Editing a minibinder against the heme exporter protein CcmA

The target is the heme ABC exporter ATP-binding protein CcmA from Chloroflexota.

Target sequence: MTPIIEAINITKVYDLRPVLRGVNLSLDQGERVILFGPNGAGKTTLLRIIATLIQPTMGELRLAGYPAKDYALTARGLIGVVMHSPLLYGDLTALENLRFYSRMYNLDRATREERMAEVLAAVGLKRRADDLVETFSRGMKQRLAIARAILHDPPIMLLDEPYTGLDQDAAATLDRVLTDVALEGRSILMITHNIPRGLAHADRLVILSKGRIVHDAAAKGMTPLAFSELYAEKTDMVSTR

Starting minibinder sequence: MIEQVKELLRRKGIPFTVKLDVDPDDPADIYFVTAPEKGATIAVTKSDRNQNLNLNGFVMKDVDELGRRLD

Nothing here comes from experiment: the structures and the effects on binding are all computational predictions.

Round 1 tries Ala28Tyr in a binder loop, and it is predicted to destabilize the complex. The alanine's backbone hydrogen bonds to target Arg103. Tyrosine keeps that bond, rests against target Phe100 and Arg103, and hydrogen bonds to the backbone of target Glu96 and Phe100. Elsewhere, binder Asp26 gains a salt bridge to target Arg99, while binder Gly57 loses its backbone bond to target Tyr101. These mostly added contacts do not explain the result. Ala28 stays.

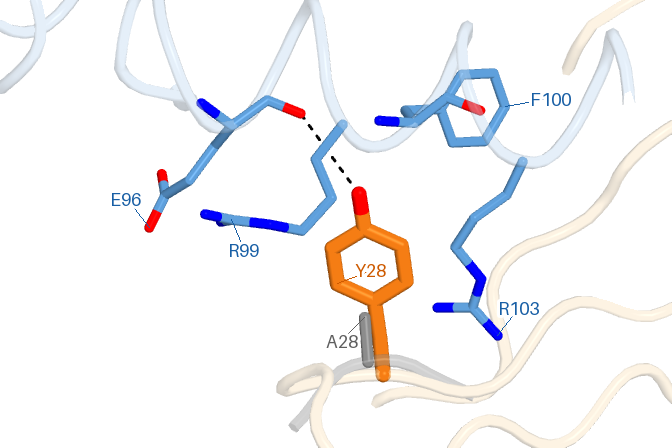
Ala28Tyr, with the old side chain in gray, the new one in orange, and target Glu96, Arg99, Phe100 and Arg103 in blue. Each close-up shows one of several predicted models, with close polar atoms joined by dashes; the description keeps to bonds found in a majority of the models.

Round 2 makes the loop edit Arg49Leu, which is expected to hurt. Arginine forms a salt bridge with target Glu96 and a hydrogen bond to the backbone of target Asp91, whereas leucine finds no lasting partner. A hydrophobic side chain probably has little to offer this acidic patch, and the starting design remains the running best.

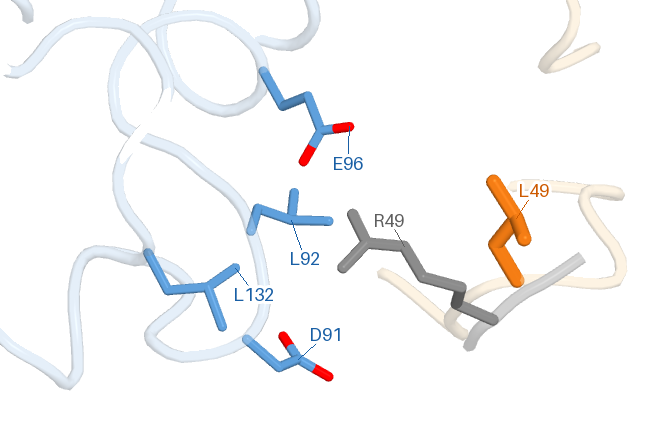
Arg49Leu near target Asp91, Leu92 and Glu96.

In round 3, Asp26Val is predicted to diminish binding. Both side chains lie against target Arg99 from this loop position, but only aspartate makes a salt bridge with target Arg103. Losing that charge pair is the likely cost, and Asp26 is retained.

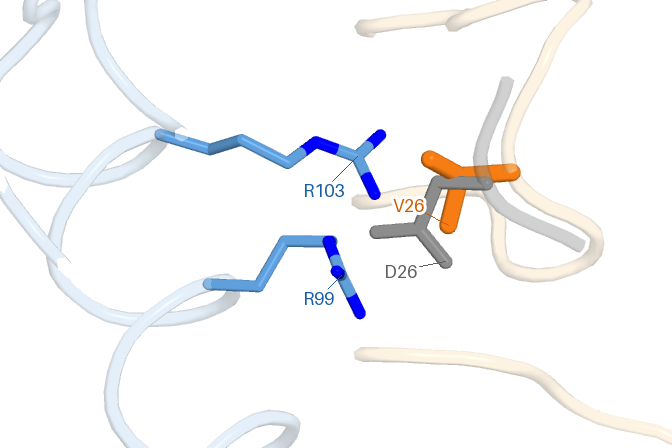
Asp26Val beside target Arg99 and Arg103.

Round 4 brings Asn52His to the binder's fourth strand, and the design is predicted to bind better. Asparagine touches only target Tyr89. Histidine also reaches target Asp91 and Leu92, and hydrogen bonds to Asp91. A ring with polar nitrogens could suit this mixed surface, though the cause of the gain is uncertain: binder Arg49 also loses its salt bridge to target Glu96, and binder Gly57 its bond to target Tyr101. His52 joins the running best.

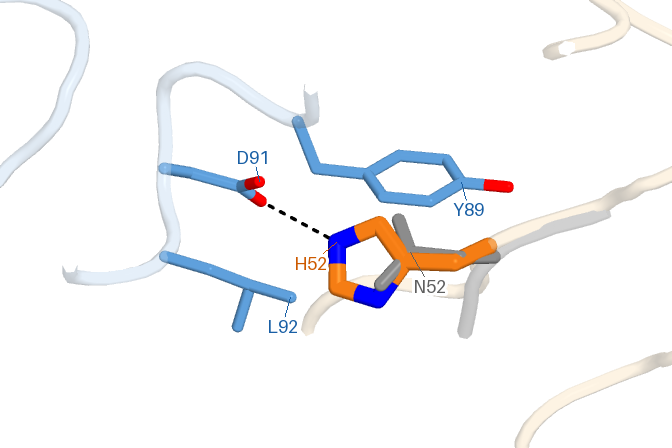
Asn52His with target Tyr89, Asp91 and Leu92.

Round 5 tests the loop edit Asp25Asn, which is predicted to be harmless but no help. The salt bridge to target Arg109 gives way to a glancing contact with target Arg99. Binder Asp23 and Pro24 also let go of Arg109, but the backbone of binder Val22 picks it up, perhaps in compensation. The edit is not kept.

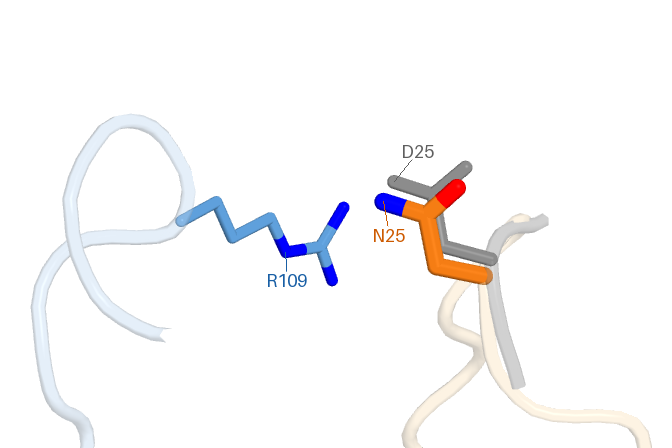
Asp25Asn next to target Arg109.

Round 6 places Thr45Arg in the third strand and is predicted to boost binding. Threonine sits against target Phe100, while arginine spans both Phe100 and target Leu92. It forms no salt bridge, so its long aliphatic stem may matter more than its charge. Binder Gly57 regains its bond to target Tyr101, although binder Leu55 and Asn56 lose contacts with target Leu53 and Thr52, respectively. Arg45 is carried forward.

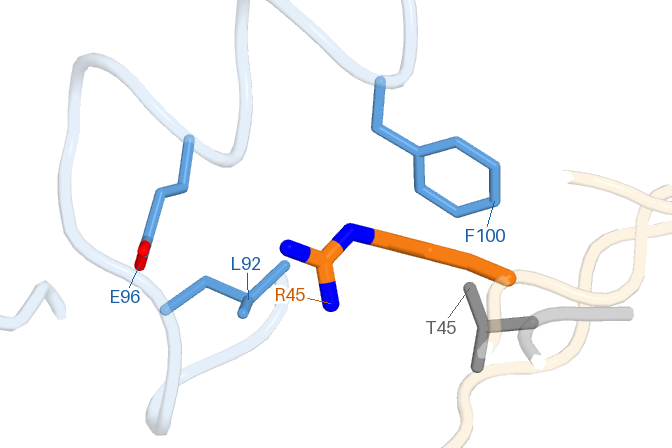
Thr45Arg among target Leu92, Glu96 and Phe100.

With His52Ser in round 7, predicted binding is about unchanged. Serine keeps only the contact with target Tyr89. Meanwhile, binder Arg49 recovers its salt bridge to target Glu96, and binder Asn50 bonds to the backbone of target Asp91. The neighbors seem able to make up for the ring, so histidine is probably not essential. The running best keeps His52.

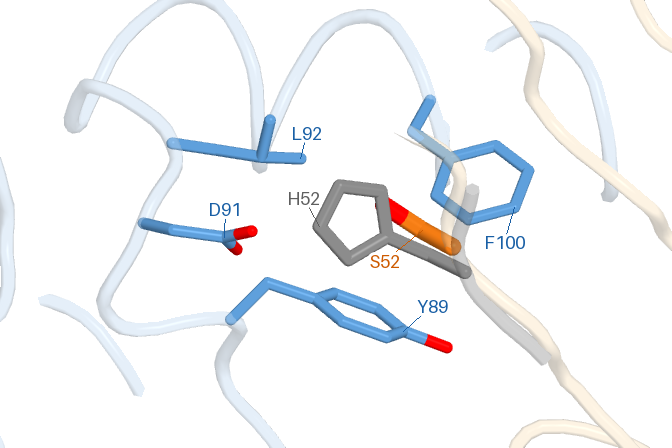
His52Ser with target Tyr89, Asp91, Leu92 and Phe100.

Round 8 makes Lys6Ile in the first helix, which is expected neither to help nor to hurt. Neither residue has a persistent contact with the target, and Lys6 stays.

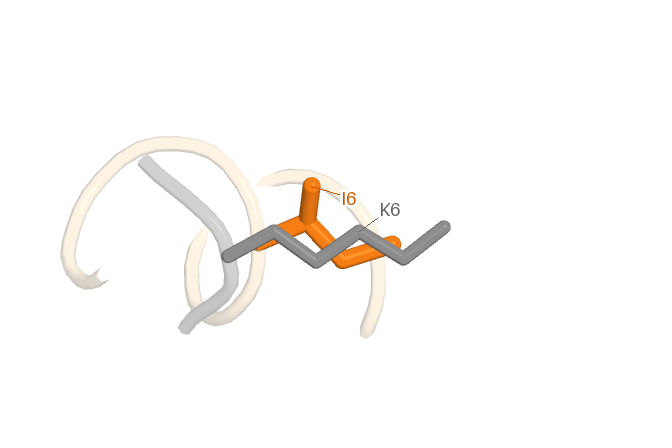
Lys6Ile, with no target residue near enough to draw.

Round 9 combines Gly39Asn, Thr41Gln and Arg69Tyr, and the set is predicted to stabilize the complex. In its loop, Asn39 preserves glycine's backbone bond to target Arg76, adds a hydrogen bond to the backbone of target Lys69, and leans on target Ala72. Position 41, in the third strand, only grazes target Leu73 and Arg76 before and after. In the second helix, binder Arg69 sits near the similarly charged target Arg48, whereas tyrosine settles against target Leu53 and Ile54. Binder Leu55 also regains target Leu53, while binder Gly57 loses its bond to target Tyr101. Relieved repulsion, added packing and the new hydrogen bond are all plausible contributors, but no edit is tested alone. All three enter the running best.

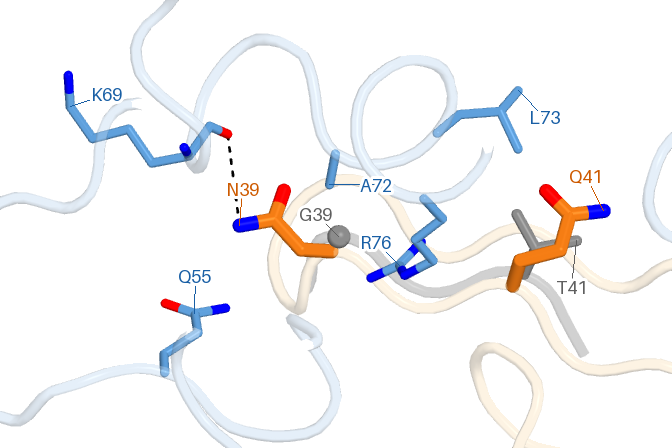
Gly39Asn and Thr41Gln near target Lys69, Ala72, Leu73 and Arg76.

Round 10 tries Leu53Ala in the binder's fourth strand, and the design is predicted to bind much worse. The leucine's backbone hydrogen bonds to target Tyr89, which alanine scarcely reaches. Binder His52 loses target Asp91 and Leu92, even as binder Arg45 picks up target Tyr89 and Asp91. Since alanine has the same backbone atoms, the leucine side chain may act indirectly, by holding the strand in place. Binder Leu53 stays.

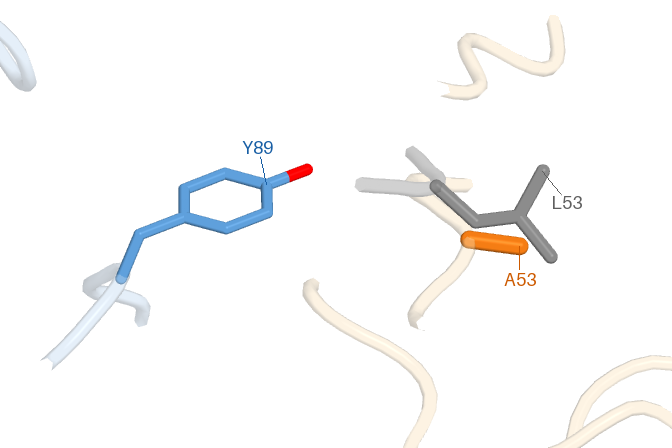
Binder Leu53Ala beside target Tyr89.

In round 11, Glu37Gln, Asn54Gly and Phe58Arg together are predicted to be harmful. Loop position 37 has no steady partner either way. Asn54, in the fourth strand, hydrogen bonds to target Tyr89 and Tyr101 and lies against target Phe100 and Met104, while glycine merely brushes Tyr89. The loop residue Phe58 covers target Ala51, Leu53, Met83 and Leu87. Arginine keeps only Leu53 of these and brings a positive charge near target Arg48. Either of the last two edits could account for the loss, and the set is dropped.

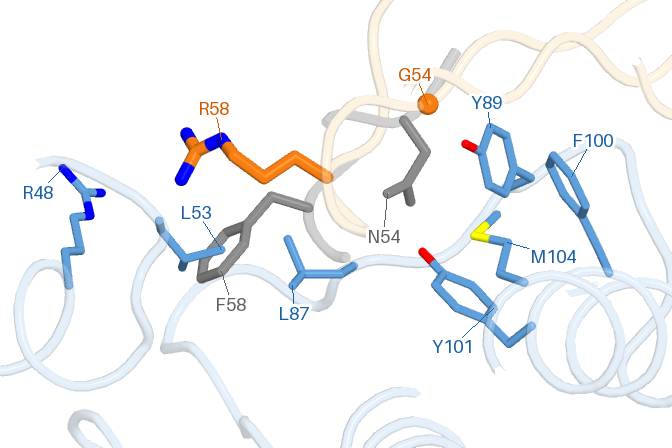
Phe58Arg and Asn54Gly with target Arg48, Leu53, Leu87, Tyr89 and Tyr101.

Round 12 tests Asp26Thr, which is expected to hurt badly. Threonine stays against target Arg99 but gives up both the packing and the salt bridge with target Arg103. Binder Asp23 now pairs with Arg103, apparently without making up the difference, and binder Asn39 loses its bond to target Lys69. As with valine, the missing charge is the likely problem. Asp26 stays.

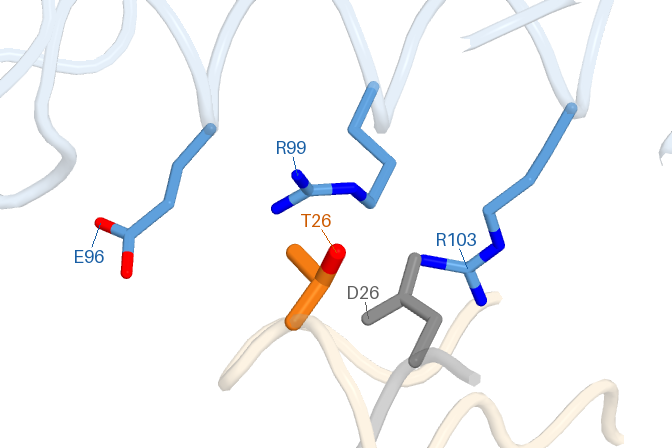
Asp26Thr near target Glu96, Arg99 and Arg103.

Round 13 applies Gln41Ala, Leu53Glu and Phe58Asn, a combination predicted to diminish binding sharply. Position 41 remains marginal. Glu53 lacks the backbone bond to target Tyr89, and Asn58 reaches only target Leu53 in the hydrophobic patch. The binder shifts on the target, and its His52 again loses target Asp91 and Leu92. This echoes the earlier edits at binder positions 53 and 58, though their shares cannot be separated. None is kept.

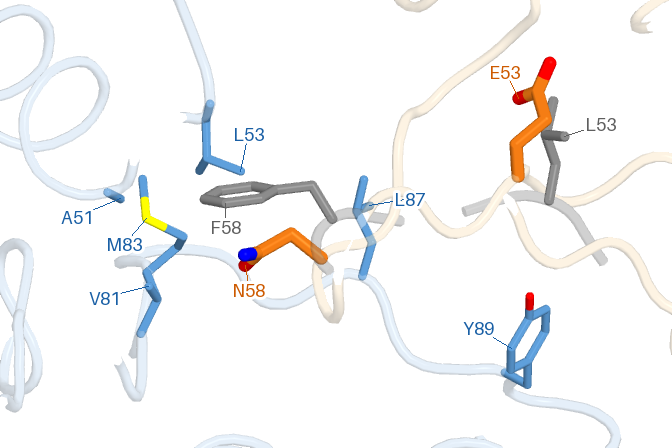
Binder Phe58Asn and Leu53Glu with target Ala51, Leu53, Met83, Leu87 and Tyr89.

Round 14 groups Lys38Arg, His52Phe and Val59Pro, and is predicted to destabilize the complex greatly. Loop position 38 loses a faint contact with target Gln55. Phe52 cannot make histidine's hydrogen bond to target Asp91 and lies on target Leu87, Leu88 and Tyr89, the surface Val59 normally covers from its loop. Pro59 instead touches target Leu87 and Tyr101. The binder sits differently, with its Asp23 losing target Arg112 and its Asn39 losing target Ala72 and Arg76. No single edit can be blamed, and the running best stands.

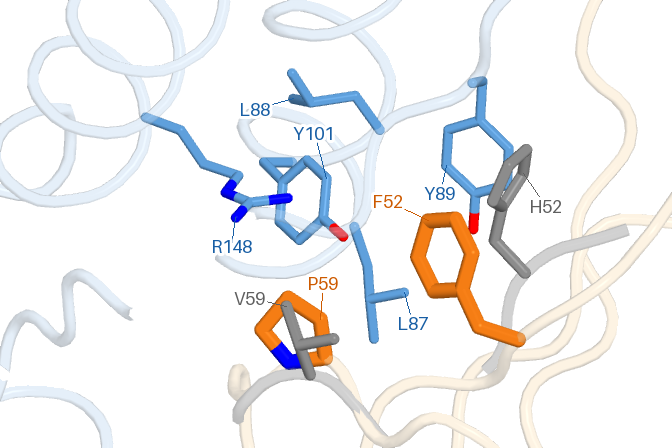
His52Phe and Val59Pro near target Leu87, Leu88, Tyr89 and Tyr101, with the old binder overlaid on the new pose.

In round 15, the loop edit Asp23Lys is predicted to be very harmful. Aspartate forms salt bridges with target Arg109 and Arg112, whereas lysine only skims target Arg103. The binder moves, and its Asn39 loses target Lys69, Ala72 and Arg76. Reversing the charge probably turns attraction into repulsion, with effects across the interface. Asp23 is retained.

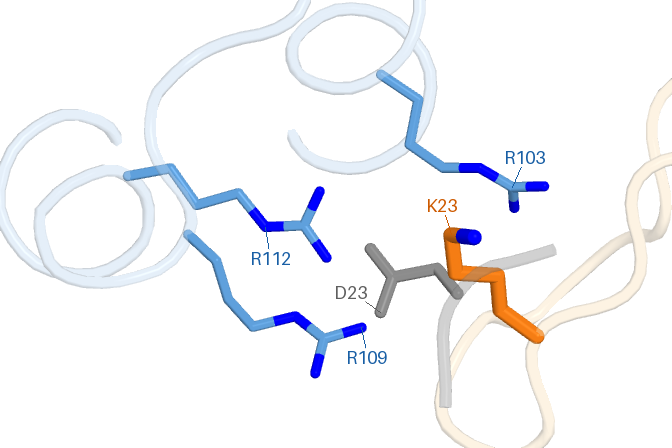
Asp23Lys among target Arg103, Arg109 and Arg112.

Round 16 tries Asp26Gln, and this design is predicted to bind far worse. Glutamine leaves target Arg99 and hardly touches target Arg103, while binder Phe58 trades target Leu87 for Val81. Valine, threonine and glutamine differ in shape and polarity but all lose the salt bridge, which points to charge as the requirement here. Asp26 stays.

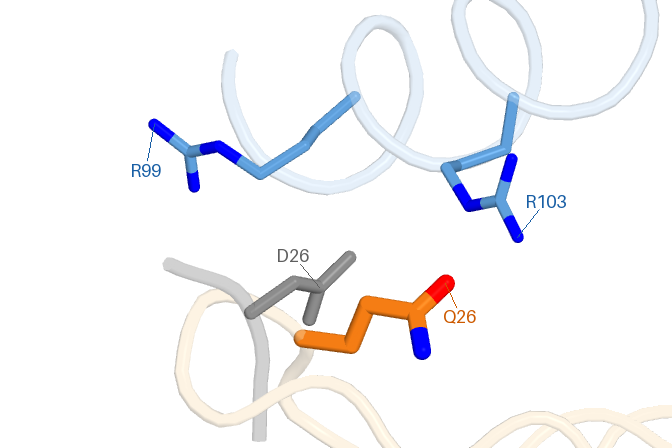
Asp26Gln beside target Arg99 and Arg103.

Round 17 makes the loop edit Asn56Met, which is predicted to leave binding much as it is. Asparagine lies against target Arg76 and hydrogen bonds to it. Methionine keeps the packing and extends it to target Leu73, but drops the bond. Binder Gln41 bonds to Arg76 as binder Asn39 releases it, and binder Gly57 regains target Tyr101. The gains and losses plausibly cancel, and Asn56 stays.

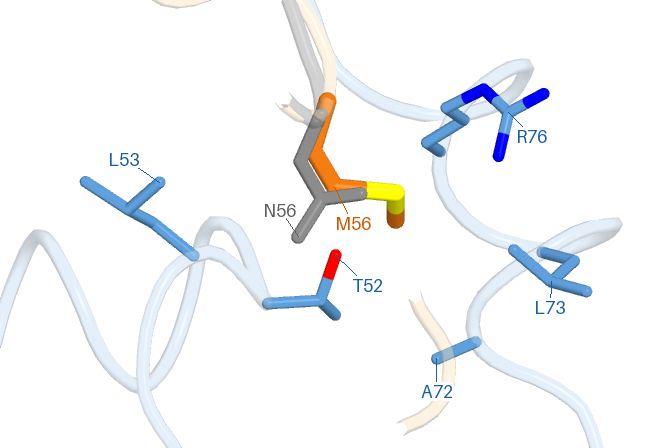
Asn56Met near target Thr52, Leu53, Leu73 and Arg76.

The best design overall is the one from round 9, carrying Gly39Asn, Thr41Gln, Thr45Arg, Asn52His and Arg69Tyr. It is predicted to bind far better than the starting design, and its interface is modeled with confidence.

Final sequence: MIEQVKELLRRKGIPFTVKLDVDPDDPADIYFVTAPEKNAQIAVRKSDRNQHLNLNGFVMKDVDELGRYLD

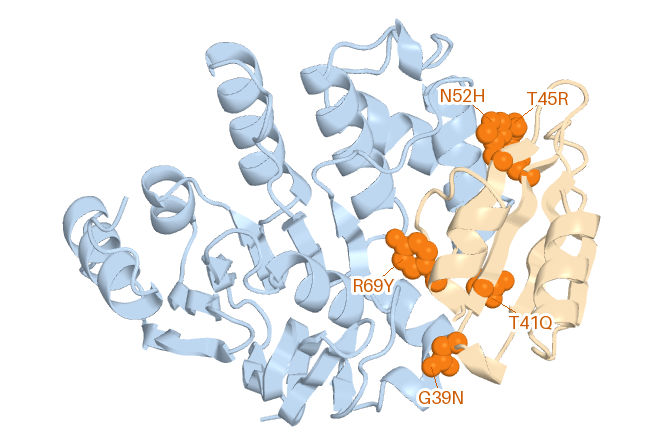
The final complex, with the target in pale blue, the binder in pale orange, and the side chains that differ from the start as orange spheres.

Against this target, the predictions favor an acidic binder loop facing the arginine cluster, with Asp26 on target Arg103 and Asp23 on target Arg109 and Arg112. Binder Asp25 is more forgiving. In the binder's sheet, they favor Leu53 with its backbone bonded to target Tyr89, a long Arg45 across target Leu92 and Phe100, and histidine or serine at position 52. Evidence from combined edits also supports binder Asn54 between target Tyr89 and Tyr101, hydrophobic Phe58 and Val59 around target Leu87, Asn39 beside target Ala72, and an uncharged Tyr69 on target Leu53 and Ile54.

On the binder, the predictions argue against neutralizing Asp26, reversing the charge of Asp23, trimming Leu53, or putting tyrosine at 28 or leucine at 49. Less directly, they also disfavor polar replacements for binder Phe58 and positive charge near target Arg48.